Scientist: The target is the ribonuclease VapC from Microbacterium. The site is a mostly helical surface that mixes hydrophobic and charged side chains, and the binder is a 65-residue miniprotein.

Target sequence: MIVLDAGVIIALFTPGDAHHDRAKKLLADDPGPFLMHPLTVAETLVGAARVGREAEMWRALRALRVEAVDMGPDEPVLVATLRARHSLKMPDTCVLAAATHLDAPLATFDDRLGAVADQLSLRHHA

Starting binder: MPSDEELRKLALKVVEENAKLSAKKIILPFMDKLAELGYSGTAMLKRINQNIETIEEYRARLASQ

Predicted complex (target, then binder):
């Protein structure tokens, strides 16, 4: 199981993206499931939601073996702790929280989030 | 030693997981073909969902045999 940030999904659906081939390889080479914080899922759905296709996008993601993480009741404390310790924006903090909660590798193309995940021995290297 | 029922349940779980993996293995190459045709982002979604429906219809026919 691998935790994803929104950038991986965006790159997968954008053939011109600099990371498109990396995203394709990641999704093809690993059996999954690919886990995402609920807010990260929401981020990937926003564009489709603006044209009324959010349900189609979510169905496509689930067919690719993407699943939302059940963060449990301690999530607010975990997110606050990670935010206080690291200079990350809140969306990236939620991704890191999901990986920490699951004790699972985190895949990202963002250098800042990747460096924090490396520091915590959570970064997926592909 | 697992009972016959326990082994049957394990076999069904393996089939279910392979079905999920097989759907991904069909959809990813289909997305490559859509990209070659100039689709991206939300423009892909209608075609991807039609592909999912085709896969699900095929599985439903096999399960009913």
């Amino acid at each position: 199981m691998i935790v994803l940030d929104a950038g991986v999904i965006i790159a997968l659906f954008t053939p011109g993206d600099a990371h498109h081939d990396r995203a394709k390889k990641l999704l093809a080479d690993d059996p999954g499931p690919f886990l995402m914080h609920p807010l990260t899922v929401a981020e990937t759905l926003v564009g489709a939601a603006r044209v009324g296709r959010e349900a189609e996008m979510w169905r496509a993601l689930r067919a690719l073996r993407v699943e939302a993480v059940d963060m449990g009741p301690d999530e607010p404390v975990l997110v606050a702790t990670l935010r206080a310790r690291h200079s990350l924006k809140m969306p990236d903090t939620c991704v890191l929280a999901a990986a920490t909660h699951l004790d699972a590798p985190l895949a990202t193309f963002d250098d800042r989030l990747g460096a924090v995940a490396d520091q915590l021995s959570l970064r997926h290297h592909a | 030693m697992p009972s016959d029922e326990e082994l049957r349940k394990l076999a069904l779980k393996v089939v279910e997981e392979n079905a999920k993996l097989s759907a991904k293995k069909i959809i990813l190459p289909f997305m490559d073909k859509l990209a070659e045709l100039g689709y991206s982002g939300t423009a892909m979604l209608k075609r991807i969902n039609q592909n999912i429906e085709t896969i699900e219809e095929y599985r439903a026919r096999l399960a009913s045999q």

Colleague: The structures and binding effects here may be plausible, but all are computed rather than measured.

Scientist: What happens when binder Lys46, in helix 3, goes to Glu?

Colleague: That is predicted to destabilize the complex severely. Lys46 only grazes target Arg53 and Glu56, and with Glu the binder has no reliable placement. Those faint contacts don't explain so large a loss.

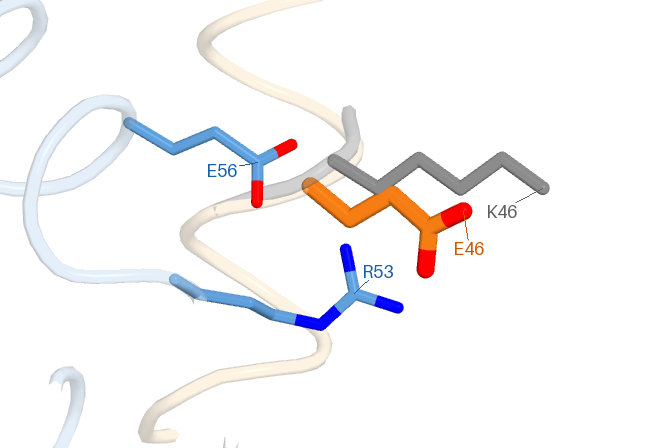
Lys46 to Glu beside target Arg53 and Glu56, with the old side chain gray, the new one orange and target residues blue. The close-ups each come from a single predicted structure, whose polar contacts are dashed; the discussion ignores those that don't recur across predictions.

Scientist: And binder Asp32 to Glu with Glu56 to Asp?

Colleague: The modelled interface holds steady. Position 32 keeps its salt bridge to target Lys24, and position 56 its bridge to target Arg59, suggesting that both tolerate a change in length. The starting binder remains the current lead.

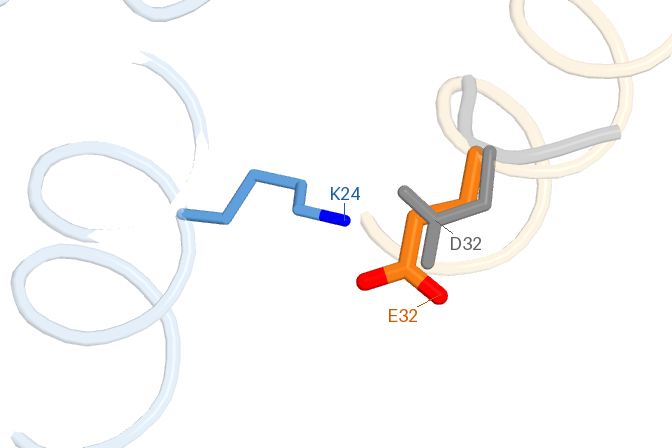
Asp32 to Glu beside target Lys24.

Scientist: What about binder Lys24 to Ala with Lys46 to Glu?

Colleague: The modelled interface improves, making this the current lead. In helix 2, Ala24 still rests against target Leu64 and Arg65, while binder Lys25 takes over the hydrogen bonds to the backbone of target Leu27 and Asp30. Glu46 pairs with target Arg53, though binder Glu17, Lys20 and Leu21 lose their contacts. Since Glu46 alone fares badly, Ala24 makes the difference, perhaps by letting the binder settle differently.

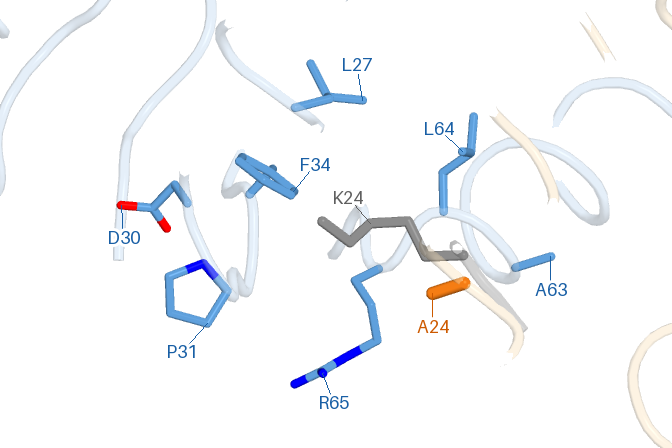
Lys24 to Ala near target Leu27, Asp30, Leu64 and Arg65.

Scientist: Tyr39 to Leu with Ser64 to Lys?

Colleague: The modelled interface deteriorates sharply. The binder's loop residue Tyr39 only brushes target Pro15, and its Ser64 has no lasting contact, yet no convincing complex emerges. The contacts leave this unexplained.

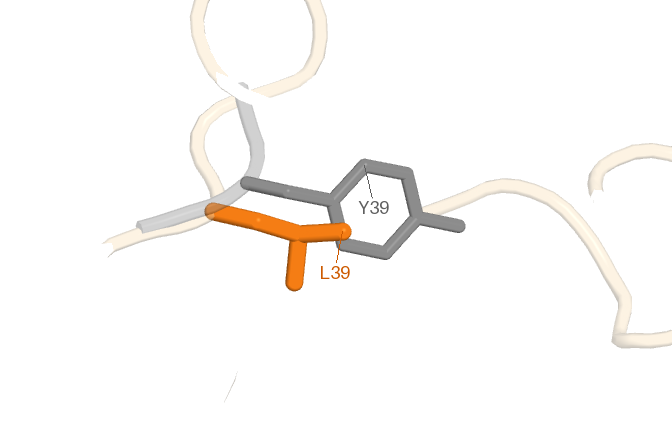
Tyr39 to Leu, with no target residue close enough to draw.

Scientist: How does Thr42 to Ile fare in helix 3?

Colleague: Predicted stability is about the same, so the edit isn't kept. Thr42 lies against target Arg53, whereas Ile meets target Ala48 and Val51, apparently an even trade.

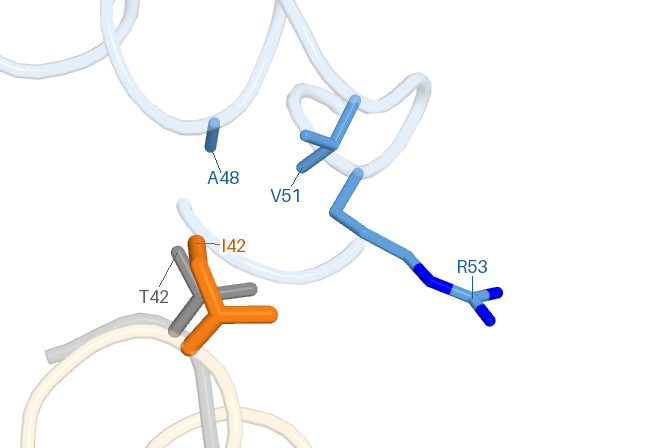
Thr42 to Ile among target Ala48, Val51 and Arg53.

Scientist: Leu21 to Ala with Tyr39 to Leu?

Colleague: This pair is predicted to destabilize the complex greatly, leaving the binding mode uncertain. Binder Leu21 has no persistent target contact in the current lead. Both designs containing Leu39 suffer, which casts suspicion on it, but neither isolates it.

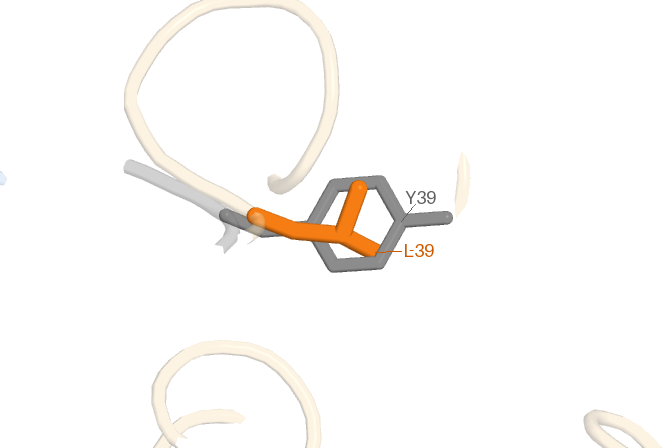
Tyr39 to Leu, with no target residue within drawing range.

Scientist: What if Glu46 is shortened to Asp?

Colleague: The modelled interface deteriorates. The salt bridge to target Arg53 survives, but binder Met31 loses target Leu12, and binder Ala35 and Ser40 lose target Pro15. Holding the bridge with a shorter side chain may shift the binder.

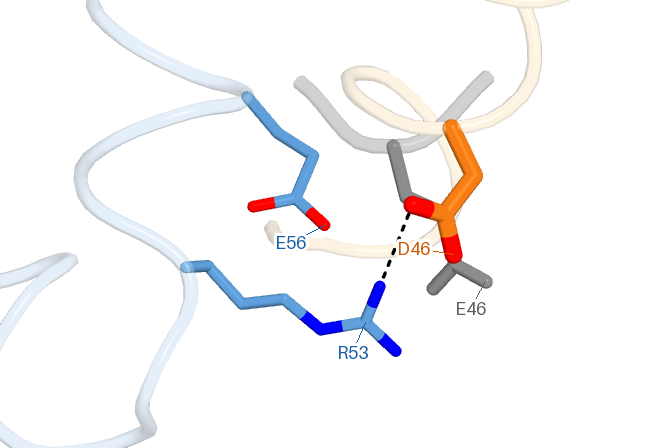
Glu46 to Asp beside target Arg53 and Glu56.

Scientist: And Thr42 to Ile with Glu53 to Asp?

Colleague: Together they are predicted to stabilize the complex, and both enter the current lead. Ile42 again exchanges target Arg53 for the hydrophobic Ala48 and Val51, while Asp53 keeps the salt bridge to target Arg59. Ile42 alone is neutral, so the gain seems to need Asp53, which may hold that bridge with less flexibility.

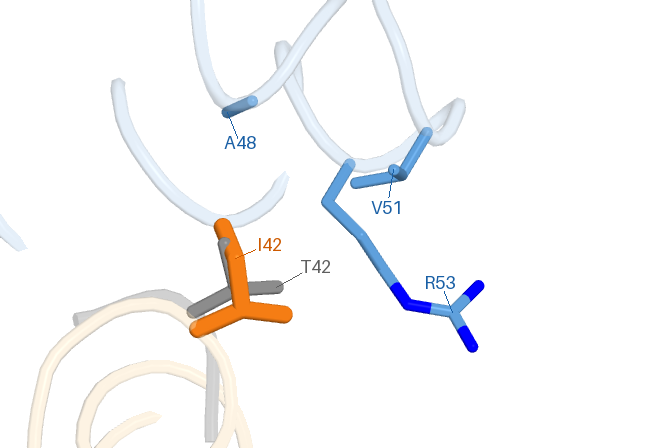
Thr42 to Ile near target Ala48, Val51 and Arg53.

Scientist: Ala23 to Gln, in helix 2?

Colleague: That is predicted to destabilize the complex. Neither side chain engages the target steadily, though binder Asn49 loses a backbone hydrogen bond to target Arg59. The cause may be indirect, since alanine favors helices more than glutamine does.

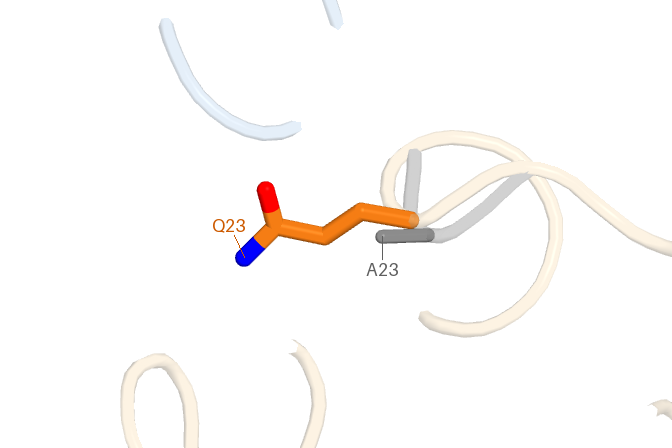
Ala23 to Gln, with no target residue near enough to show.

Scientist: What about Lys25 to Ile with Ile48 to Lys?

Colleague: The modelled interface deteriorates badly, and the binder finds no dependable position. Ile25 cannot make lysine's side-chain hydrogen bonds to the target backbone, and Lys48 puts a charge where isoleucine touches target Phe13. Either could be responsible.

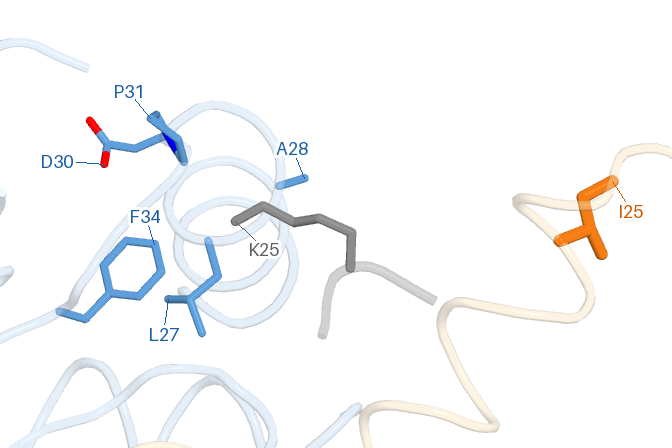
Lys25 to Ile, laid onto the earlier design's pose, near target Leu27, Ala28, Asp30 and Pro31.

Scientist: Asp32 to Leu?

Colleague: It is predicted to destabilize the complex severely. Leucine cannot form the salt bridge to target Lys24, and no clear docking remains. As Glu is tolerated here, the negative charge probably matters.

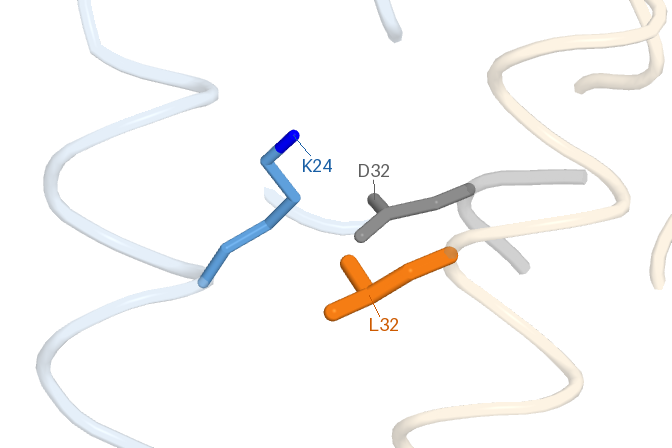
Asp32 to Leu beside target Lys24.

Scientist: Lys25 to Asp with Asp32 to Tyr?

Colleague: The modelled interface deteriorates greatly, with no trustworthy arrangement left. Asp25 cannot donate side-chain hydrogen bonds to the backbone of target Leu27 and Asp30, and Tyr32 offers no charge to target Lys24. Their effects can't be separated.

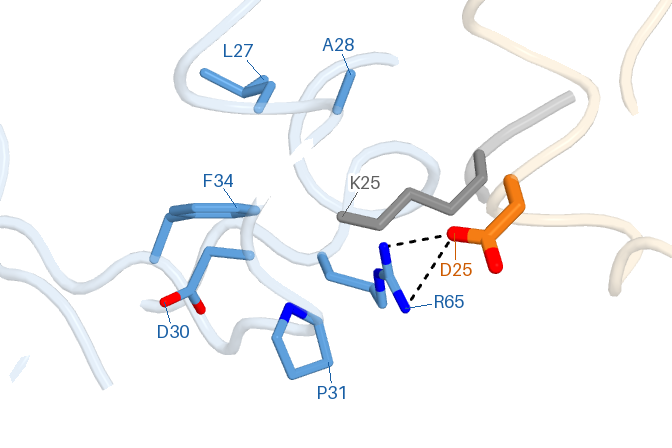
Lys25 to Asp near target Leu27, Ala28, Asp30 and Pro31.

Scientist: Ile42 to Leu with Glu46 to Asp?

Colleague: These edits are predicted to destabilize the complex. Leu42 keeps target Ala48 but loses Val51, while Asp46 still pairs with target Arg53. Asp46 is unfavorable alone, so leucine's share is unclear.

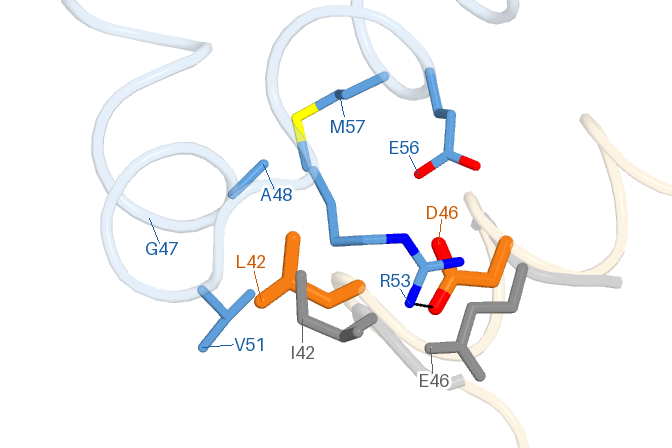
Ile42 to Leu and Glu46 to Asp near target Ala48, Val51 and Arg53.

Scientist: How about Pro29 to Lys, in helix 2?

Colleague: The modelled interface improves, and this design becomes the current lead. Neither residue holds a target contact, but binder Leu28 gains target Leu12, binder Met31 gains target Leu64, and binder Met44 gains target Phe13. Proline interrupts helical hydrogen bonding, so replacing it may let the helix seat better.

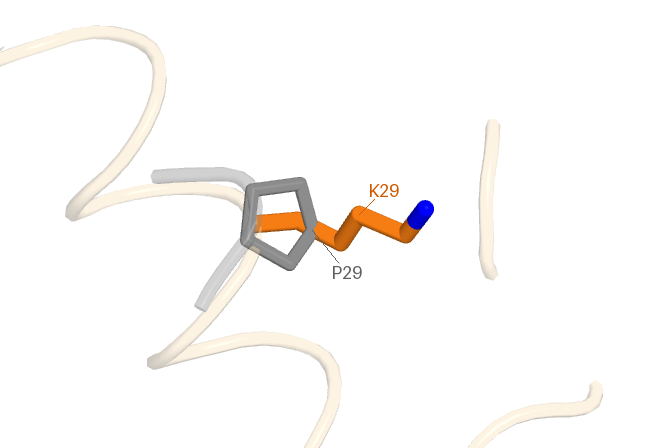
Pro29 to Lys, with no target residue close enough to draw.

Scientist: Gly41 to Met with Asn49 to Lys?

Colleague: Here the modelled interface deteriorates. In the loop, Met41 touches target Phe13 but lacks glycine's backbone hydrogen bond to it. Lys49 still lies against target Glu56, without asparagine's hydrogen bonds to that residue and target Arg59. Either loss could matter.

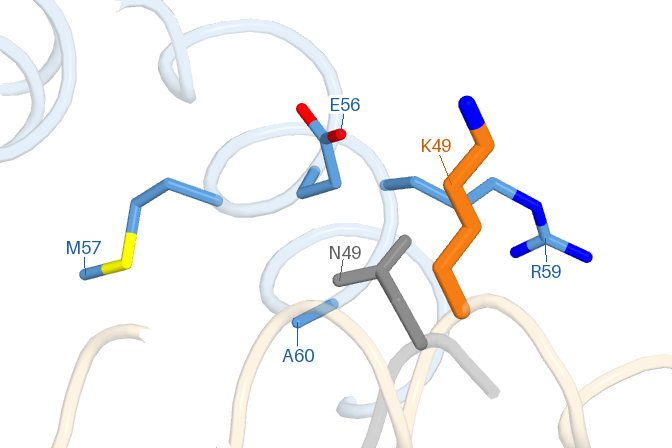
Asn49 to Lys near target Glu56, Met57, Arg59 and Ala60.

Scientist: Leu28 to His?

Colleague: That is predicted to destabilize the complex strongly. From helix 2, Leu28 nestles among target Leu12, Leu27, Ala28 and Leu64. Histidine gains a hydrogen bond to the backbone of target Lys24 but loses Leu12 and Leu64, suggesting that a polar ring suits this hydrophobic patch poorly.

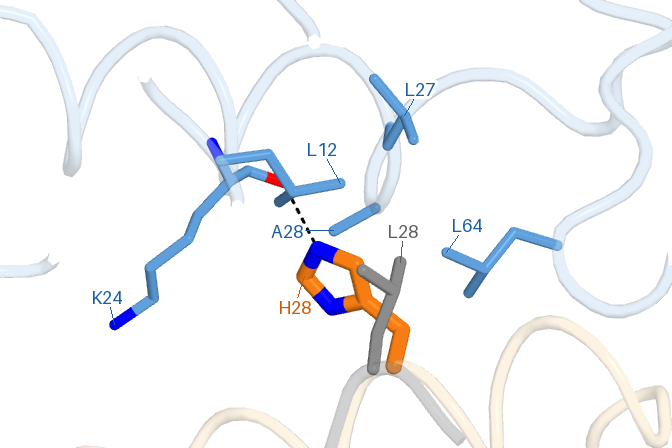
Leu28 to His among target Leu12, Lys24, Leu27, Ala28 and Leu64.

Scientist: And Met31 to Glu, one turn along?

Colleague: The modelled interface deteriorates steeply. Methionine fits against target Leu12, Phe13 and Leu64, whereas glutamate makes only glancing contacts. Burying a charge there is probably costly.

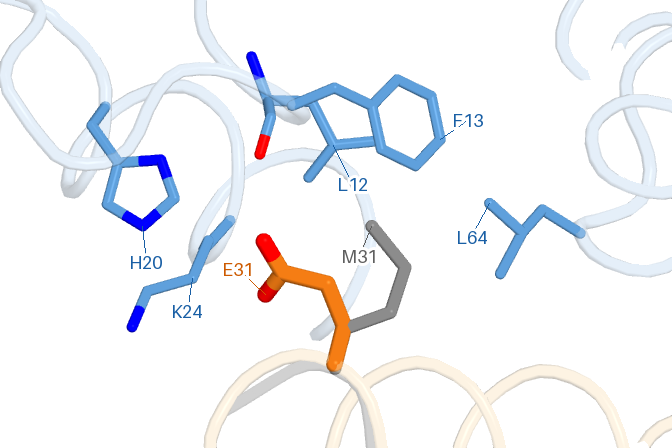
Met31 to Glu near target Leu12, Phe13 and Leu64.

Scientist: Ala24 to Ile with Ile52 to Leu?

Colleague: The pair is predicted to destabilize the complex greatly. Position 24 still meets target Leu64 and Arg65, and position 52 target Arg59 and Ala63, but binder Lys25 loses its hydrogen bonds to the target backbone. Bulk at 24 may displace it, although Leu52 could contribute.

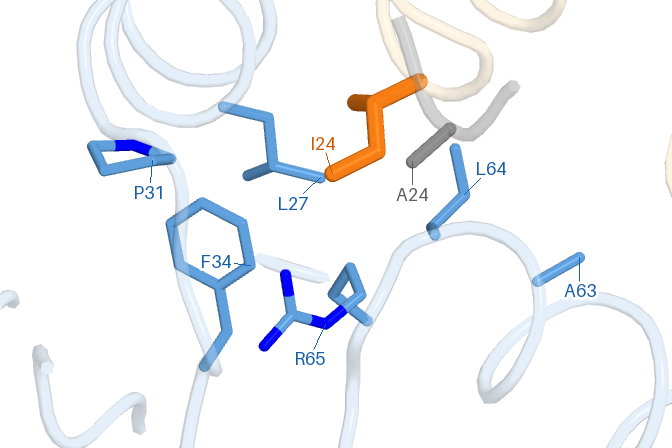
Ala24 to Ile near target Leu27, Leu64 and Arg65.

Scientist: Tyr39 to Phe with Leu45 to His?

Colleague: The modelled interface deteriorates. Phe39 skims target Pro15 as tyrosine does. His45 keeps target Met57 but trades Glu56 for Phe13, and binder Asn49 loses its hydrogen bond to target Glu56. That points toward His45 without isolating it.

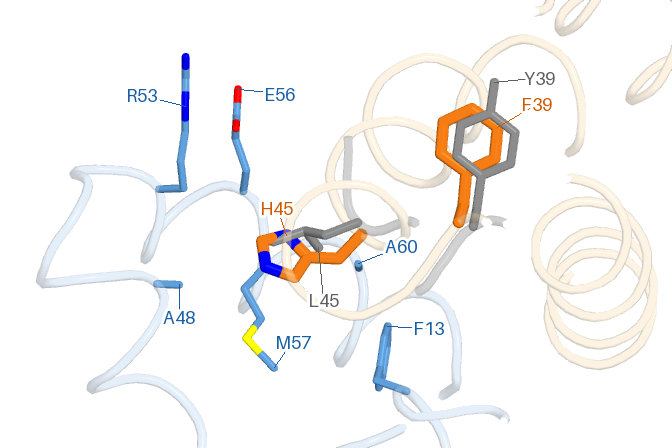
Leu45 to His and Tyr39 to Phe, with target Phe13, Glu56 and Met57.

Scientist: Which design is best overall?

Colleague: The one carrying Lys24 to Ala, Pro29 to Lys, Thr42 to Ile, Lys46 to Glu and Glu53 to Asp. Its modelled interface is confidently placed and improves greatly on the start.

Final binder: MPSDEELRKLALKVVEENAKLSAAKIILKFMDKLAELGYSGIAMLERINQNIDTIEEYRARLASQ

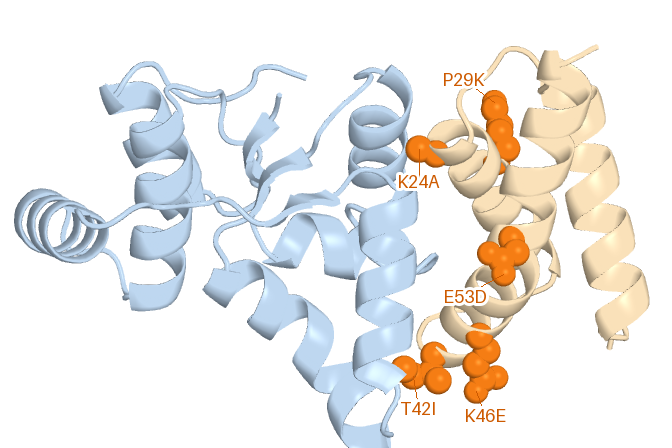
The final complex, with the target pale blue, the binder pale orange and side chains that differ from the start as orange spheres.

Scientist: So what does this target want from a binder?

Colleague: The predictions favor a hydrophobic center, with binder Leu28, Met31, Met44 and Ile48 covering target Leu12, Phe13 and Leu64, and binder Ile42 and Leu45 extending the packing. Around it, they favor acids at binder positions 32, 46 and 53, facing target Lys24, Arg53 and Arg59. Asp is preferred at 53 alongside Ile42, and Glu at 46 provided Ala24 accompanies it. They also favor keeping the hydrogen bonds of binder Lys25, Gly41 and Asn49. They disfavor polar or charged side chains in the center, losing the acid at 32, proline at 29 and glutamine at 23, and, less certainly, bulk at 24 or leucine at 39.